User: What surface does this minibinder cover on its target, bacterial gamma-hexachlorocyclohexane dehydrochlorinase?

Target: MSDLDRLASRAAIQDLYSDKLIAVDKRQEGRLASIWWDDAEWTIEGIGTYKGPEGALDLANNVLWPMFHECIHYGTNLRLEFVSADKVNGIGDVLLLGNLVEGNQSILIAAVFTDEYERRDGVWKFSKRNACTNYFTPLAGIHFAPPGIHFAPSGA

Starting binder: GAEEIVKKAIEVLEELAEKEEIPKFQRAMLKLIAHMLKKNLARGADMSGMAYIVEIGYTFVKGIKDKEVEKLRKKLKKLIDELEEELNK

Predicted structure:
Amino acid sequence: MSDLDRLASRAAIQDLYSDKLIAVDKRQEGRLASIWWDDAEWTIEGIGTYKGPEGALDLANNVLWPMFHECIHYGTNLRLEFVSADKVNGIGDVLLLGNLVEGNQSILIAAVFTDEYERRDGVWKFSKRNACTNYFTPLAGIHFAPPGIHFAPSGA
Amino acid sequence: GAEEIVKKAIEVLEELAEKEEIPKFQRAMLKLIAHMLKKNLARGADMSGMAYIVEIGYTFVKGIKDKEVEKLRKKLKKLIDELEEELNK
Repeated sequence: MSDLDRLASRAAIQDLYSDKLIAVDKRQEGRLASIWWDDAEWTIEGIGTYKGPEGALDLANNVLWPMFHECIHYGTNLRLEFVSADKVNGIGDVLLLGNLVEGNQSILIAAVFTDEYERRDGVWKFSKRNACTNYFTPLAGIHFAPPGIHFAPSGA
Repeated sequence: GAEEIVKKAIEVLEELAEKEEIPKFQRAMLKLIAHMLKKNLARGADMSGMAYIVEIGYTFVKGIKDKEVEKLRKKLKKLIDELEEELNK
């Protein structure tokens, strides 16, 4: 693996890390589906494991998107380790600010992602993500919309 | 004590999380809340913070019109009241 290939691969994987967070936050079904291999596993500890693009869309449509009026993920501290030219392990942190539909309650979640990425036919995608929630707290005094104006989920 | 009340609340939340009468996303949130409570209880986290999390779990089962869910919701509410009383000693 050349130095150029390694740099390009790291950049592509960094984009995947951000794309998953953006796709969830912005309700982008196409982007969310495109970043997972068909045999990939996305585990949210305590909730379940979802397989491939279809599993990711199931998790988003039936769990994540109904849960929140709005959420914003901040992914950071991504460390990558090449296992081979076509396989990379990752670990990173995420901070999520969200406003729950239920009770209009704002929350803060911090979690750790433990990831696997694979290159197949020159394309990098997720092969595994384990999300382990480490902190959860309600927040007071945060409102995302003034009276009479609401932040709509995608397409509202 | 407060720890034992939280343990009982976790059991009720886990049972609620299996009721098909509760929408999928609320069941998933109940599972996450129970999981997080267990993790934090095991490491001796703050009981007032855990009490807030139990109350959030309760909000996900308000208004569900099913007799078994209503029974468990009332049990959870009683545990919340007991926990609040215990923490104010």

Advisor: It covers a patch of helix, strands and loops, where hydrophobic side chains lie among acidic and other polar ones. All structures and outcomes here are computed predictions, untested by experiment. Each variant is compared with the baseline, the best binder so far.

User: What do H to N at position 35 and I to Y at position 56 do?

Advisor: Predicted binding is weaker. The replacements sit in binder helices 2 and 3, respectively. Neither the start nor this variant is placed reliably on the target, so contacts cannot explain the difference.

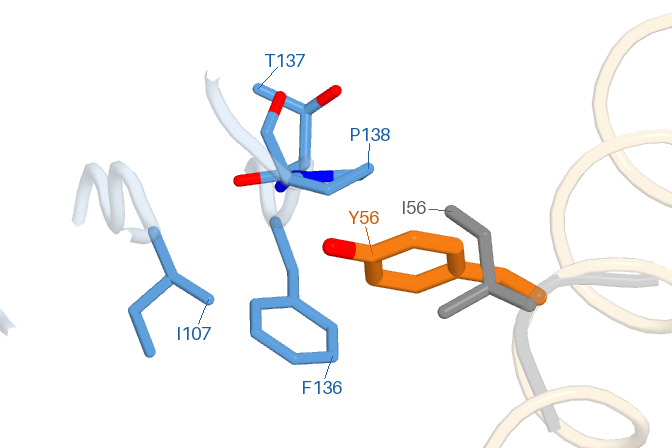
I to Y at position 56, old binder overlaid on the new pose, with the old side chain gray, the new orange, and target I107, F136, T137 and P138 blue. In every panel, a dashed line is a polar contact in that particular model; some don't hold up in repeat predictions, and the text doesn't count them.

User: And M to E at position 36?

Advisor: It scores below the baseline. A charge replacing a hydrophobic side chain on helix 2 may be unfavorable, though the binder's placement is uncertain.

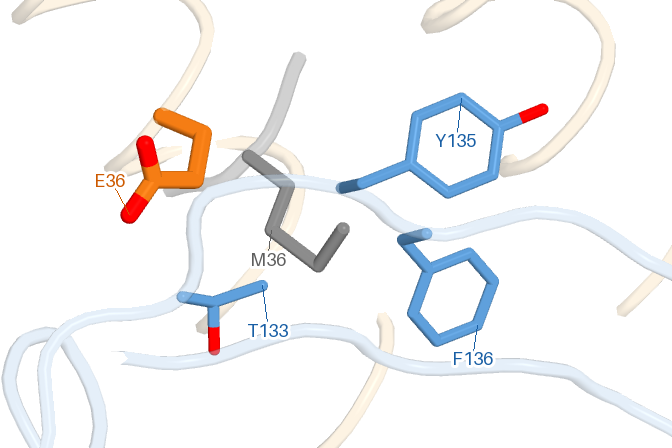
M to E at position 36, with target T133, Y135 and F136.

User: What about I to R at position 53, I to N at 56 and F to Y at 60?

Advisor: The combination is predicted to be deleterious. All three make helix 3 more polar, but none can be blamed individually.

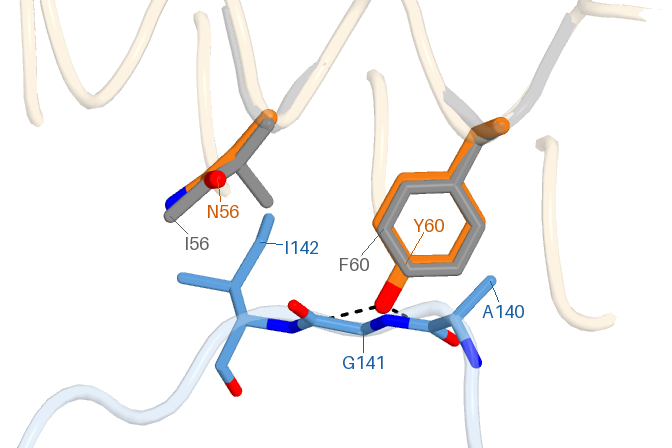
F to Y at position 60 and I to N at 56, old binder overlaid, with target A140, G141 and I142.

User: F to Y at position 25, A to I at 28 and M to R at 36?

Advisor: Predicted binding is about the same, so the start remains the baseline. These helix 2 replacements could be individually harmless or cancel out.

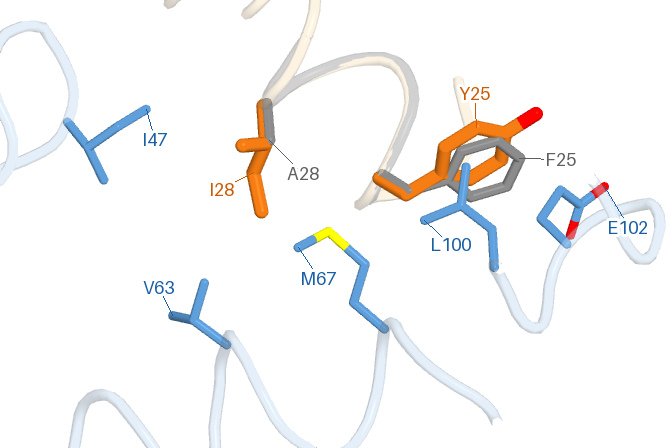
F to Y at position 25 and A to I at 28, old binder overlaid, with target I47, V63 and M67.

User: How about F to I at position 25, K to G at 39 and I to L at 53?

Advisor: This variant comes out behind in the prediction. Glycine might loosen helix 2, but its effect is not isolated.

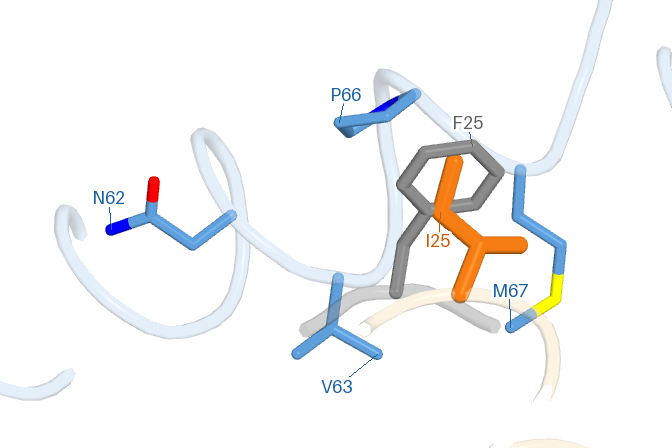
F to I at position 25, with target V63, P66 and M67.

User: A to G at position 28 with I to V at 53?

Advisor: The pair scores below the baseline. Each helix loses a little side-chain bulk, with no dependable contacts to show why that matters.

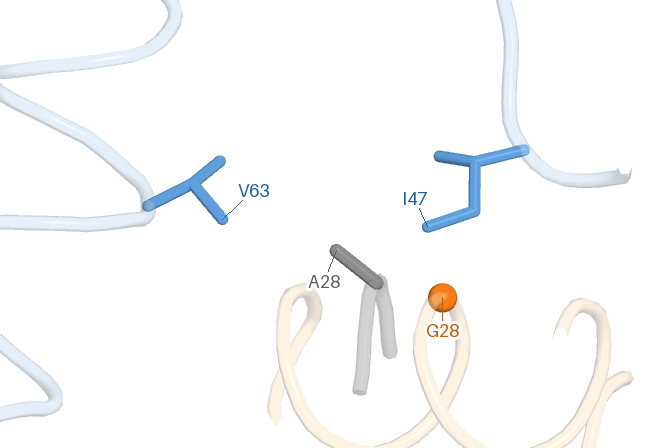
A to G at position 28, with target I47 and V63.

User: What does L to T at position 32 do?

Advisor: It weakens predicted binding. Threonine is smaller, more polar and less suited to a helix than leucine, any of which could matter in helix 2.

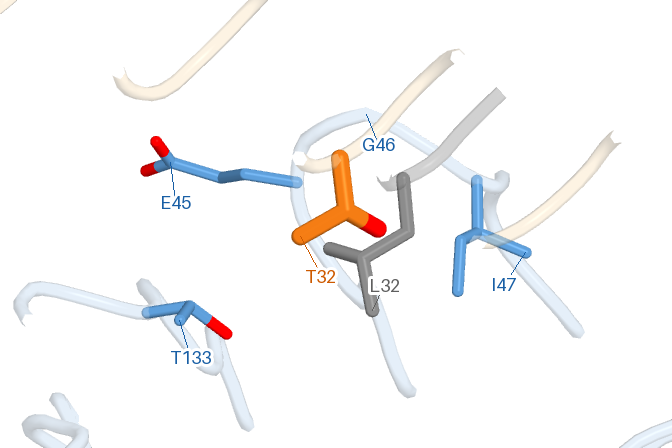
L to T at position 32, with target G46, I47 and T133.

User: A to V at position 28 with Y to L at 52?

Advisor: Together they are predicted to be neutral, and neither is kept. Helix 2 gains bulk and helix 3 loses a ring, while the binder's placement stays unresolved.

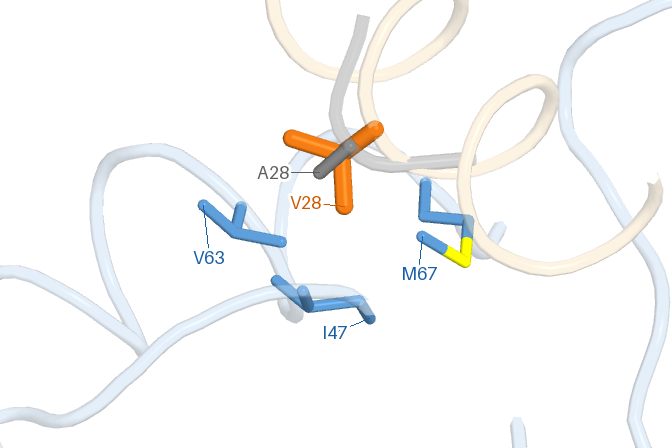
A to V at position 28, with target I47, V63 and M67.

User: And I to V at position 56?

Advisor: Predicted binding is weaker. Valine is just one carbon smaller, suggesting that reach matters at this helix 3 position.

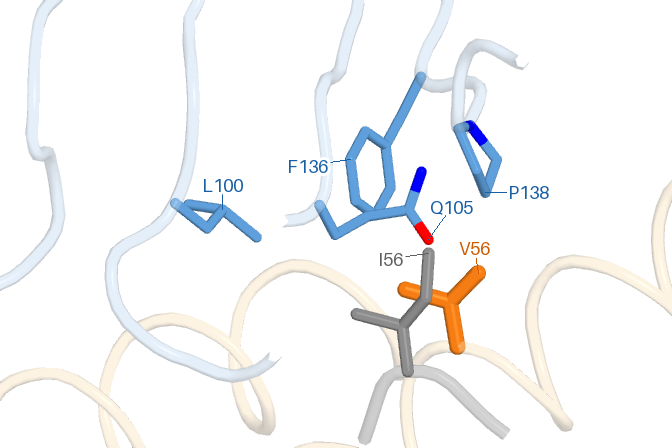
I to V at position 56, with target Q105, F136 and P138.

User: How does L to Q at position 32 fare?

Advisor: It comes out behind in the prediction. Glutamine suits helices better than threonine, so lost hydrophobicity is the likelier shared cause.

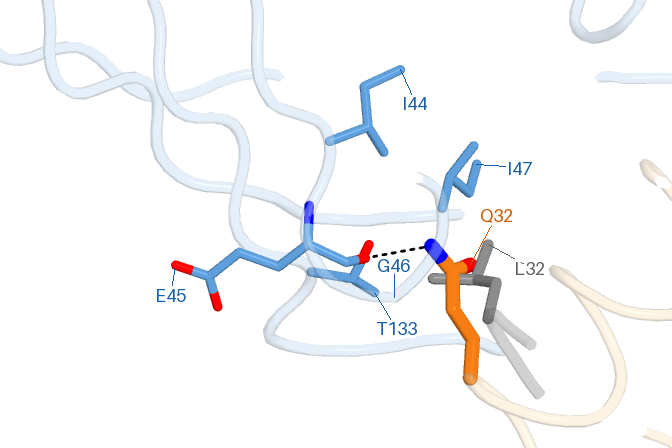
L to Q at position 32, with target G46, I47 and T133.

User: K to H at position 24, A to V at 28 and T to H at 59?

Advisor: This set is predicted to be deleterious. It puts a histidine on each helix and removes a positive charge, but no trustworthy contacts identify the cause.

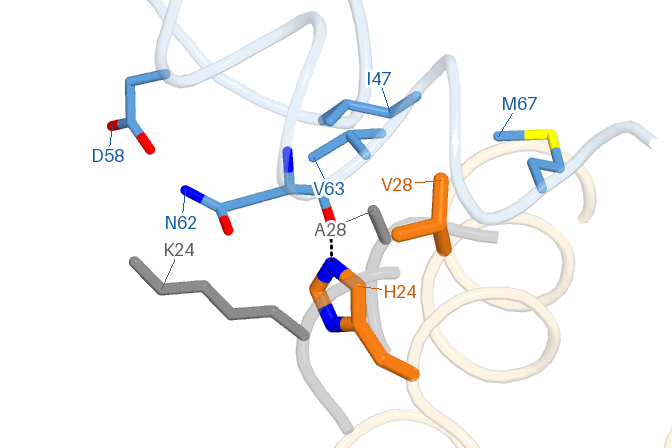
A to V at position 28 and K to H at 24, with target I47, D58 and V63.

User: What about A to V at position 28 alone?

Advisor: It scores below the baseline, for reasons the uncertain structures leave open. Its neutral pairing with leucine at binder position 52 hints that the leucine offsets a cost.

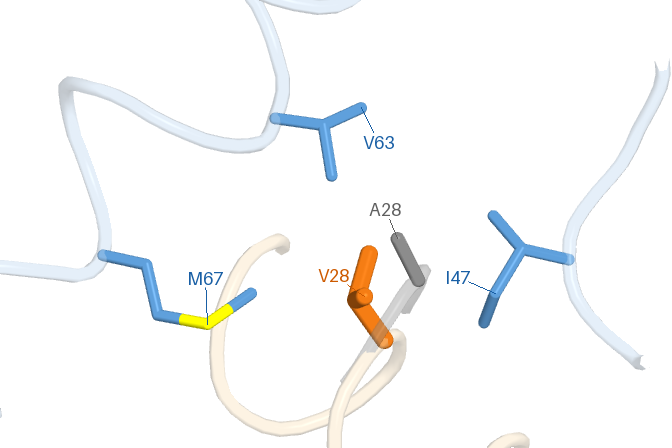
A to V at position 28, with target I47, V63 and M67.

User: F to K at position 60?

Advisor: Predicted binding is weaker, and the start is still the baseline. A flexible cation replaces a ring on helix 3, with no reliable contacts to interpret.

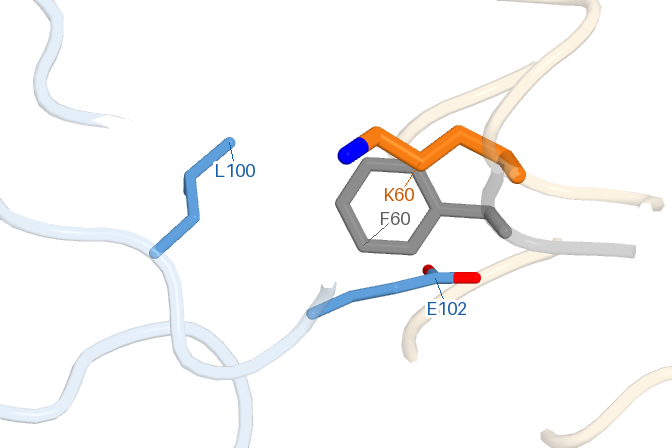
F to K at position 60, with target L100 and E102.

User: And F to H at position 25?

Advisor: Predicted binding is far stronger, and this becomes the baseline. The binder now has a well-defined placement, with its H25 on helix 2 resting against the target's helical V63, P66 and M67. A smaller, more polar ring may fit this patch better than phenylalanine.

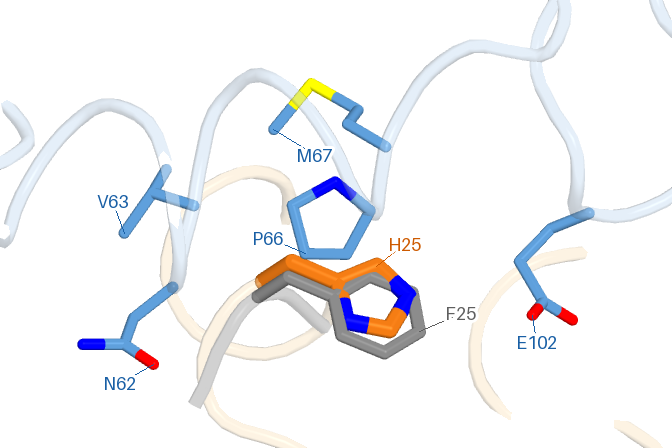
F to H at position 25, with target V63, P66 and M67.

User: M to Q at position 29 with I to R at 56?

Advisor: The variant falls far behind in the prediction and is not kept. In the baseline, binder M29 touches target M67 and F136, and binder I56 lies against target F136 and P138. With the replacements, the placement becomes uncertain again. Polar side chains probably disrupt this hydrophobic cluster, though either replacement could be responsible.

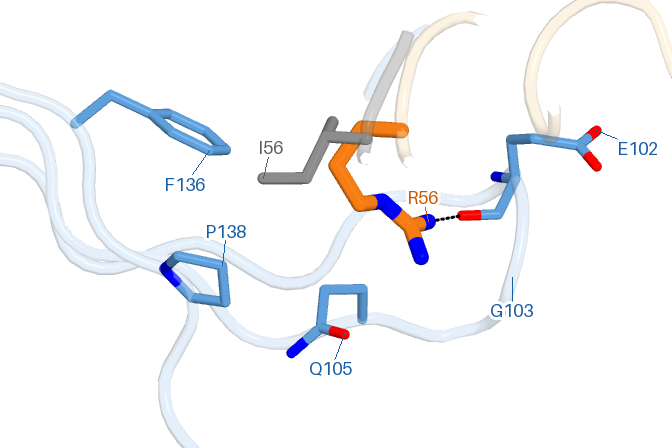
I to R at position 56, with target Q105, F136 and P138.

User: Y to D at position 52, T to K at 59 and F to Q at 60?

Advisor: This scores far above the baseline, and all three helix 3 replacements carry forward. Binder Y52 has no consistent partner, whereas D52 meets target P138. Binder T59 only grazes target E102 and G103, while K59 lies against G103 and hydrogen-bonds to target Q105. Binder Q60 trades the old ring's packing against target L100 and E102 for a hydrogen bond to the E102 backbone.

Elsewhere, binder M29 reaches target L100, binder I33 meets target F136, and binder K39 hydrogen-bonds to the target's T133 backbone. Binder Q26 loses its hydrogen bond to target E102, and binder A28 leaves target V63. Polar partners plausibly suit this loop and strand region, but no single replacement can take the credit.

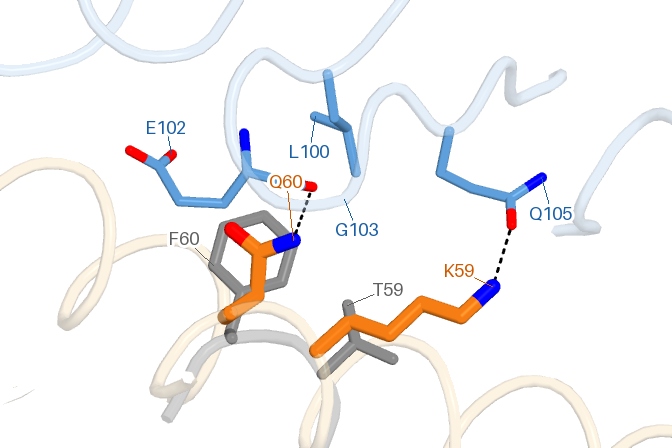
F to Q at position 60 and T to K at 59, with target L100, E102, G103 and Q105.

User: L to F at position 32 with N to G at 40?

Advisor: This helix 2 pair is predicted to be beneficial and joins the baseline. Binder F32 keeps leucine's contacts with target I47 and F136, adds I109 and T133, and forms a backbone-to-backbone hydrogen bond with target G46. Binder position 40 makes no lasting target contact either way.

Binder K31 and K39 gain hydrogen bonds to the target's I47 backbone and N134, respectively, while binder A28 loses target I47 and binder M29 loses target F136. The larger ring may fill the hydrophobic surface better, although it is never tested without the glycine.

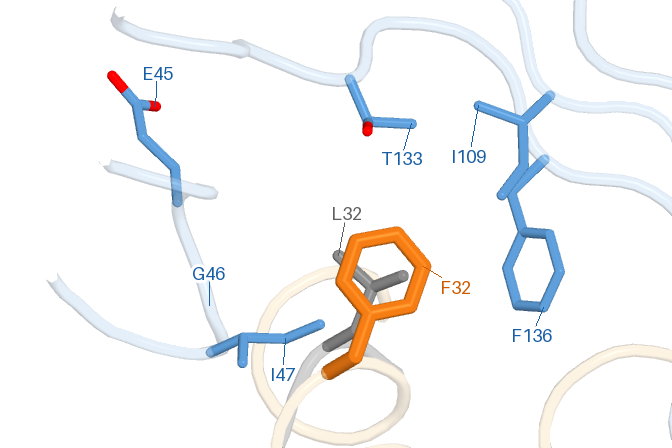
L to F at position 32, with target G46, I47, I109, T133 and F136.

User: Which design is best overall, and what does this target want?

Advisor: The binder carrying H25, F32, G40, D52, K59 and Q60 scores far above the start, with a confidently predicted interface.

Its sequence: GAEEIVKKAIEVLEELAEKEEIPKHQRAMLKFIAHMLKKGLARGADMSGMADIVEIGYKQVKGIKDKEVEKLRKKLKKLIDELEEELNK

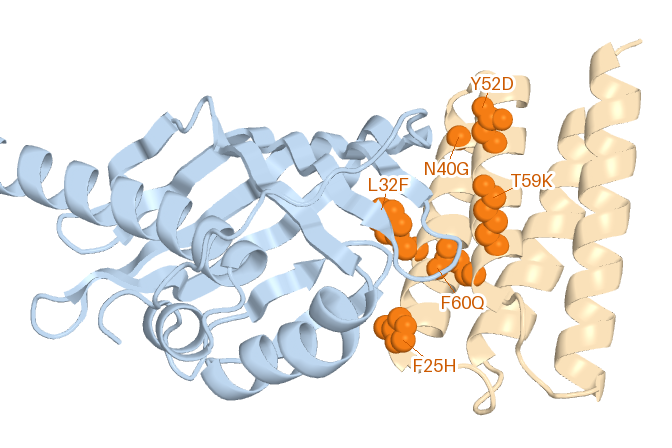
The whole final complex, target pale blue and binder pale orange, with side chains that differ from the start as orange spheres.

The predictions favor a hydrophobic center, with binder F32, I33, M36, I53 and I56 gathered around target F136, and binder M29 against target M67 and L100. At binder position 25 they favor histidine over phenylalanine beside the target helix, the one gain traced to a single replacement.

Around that center, the favored design is polar. Binder K24 forms a salt bridge with target D58, binder D52 sits against target P138, and binder K31, K39, K59 and Q60 supply hydrogen bonds, several to the target's backbone.

The predictions argue against polar side chains at binder position 32, glutamate at 36, valine at 56, and lone replacements with valine at 28 or lysine at 60, all judged while the placement is uncertain. They strongly disfavor making binder positions 29 and 56 polar together.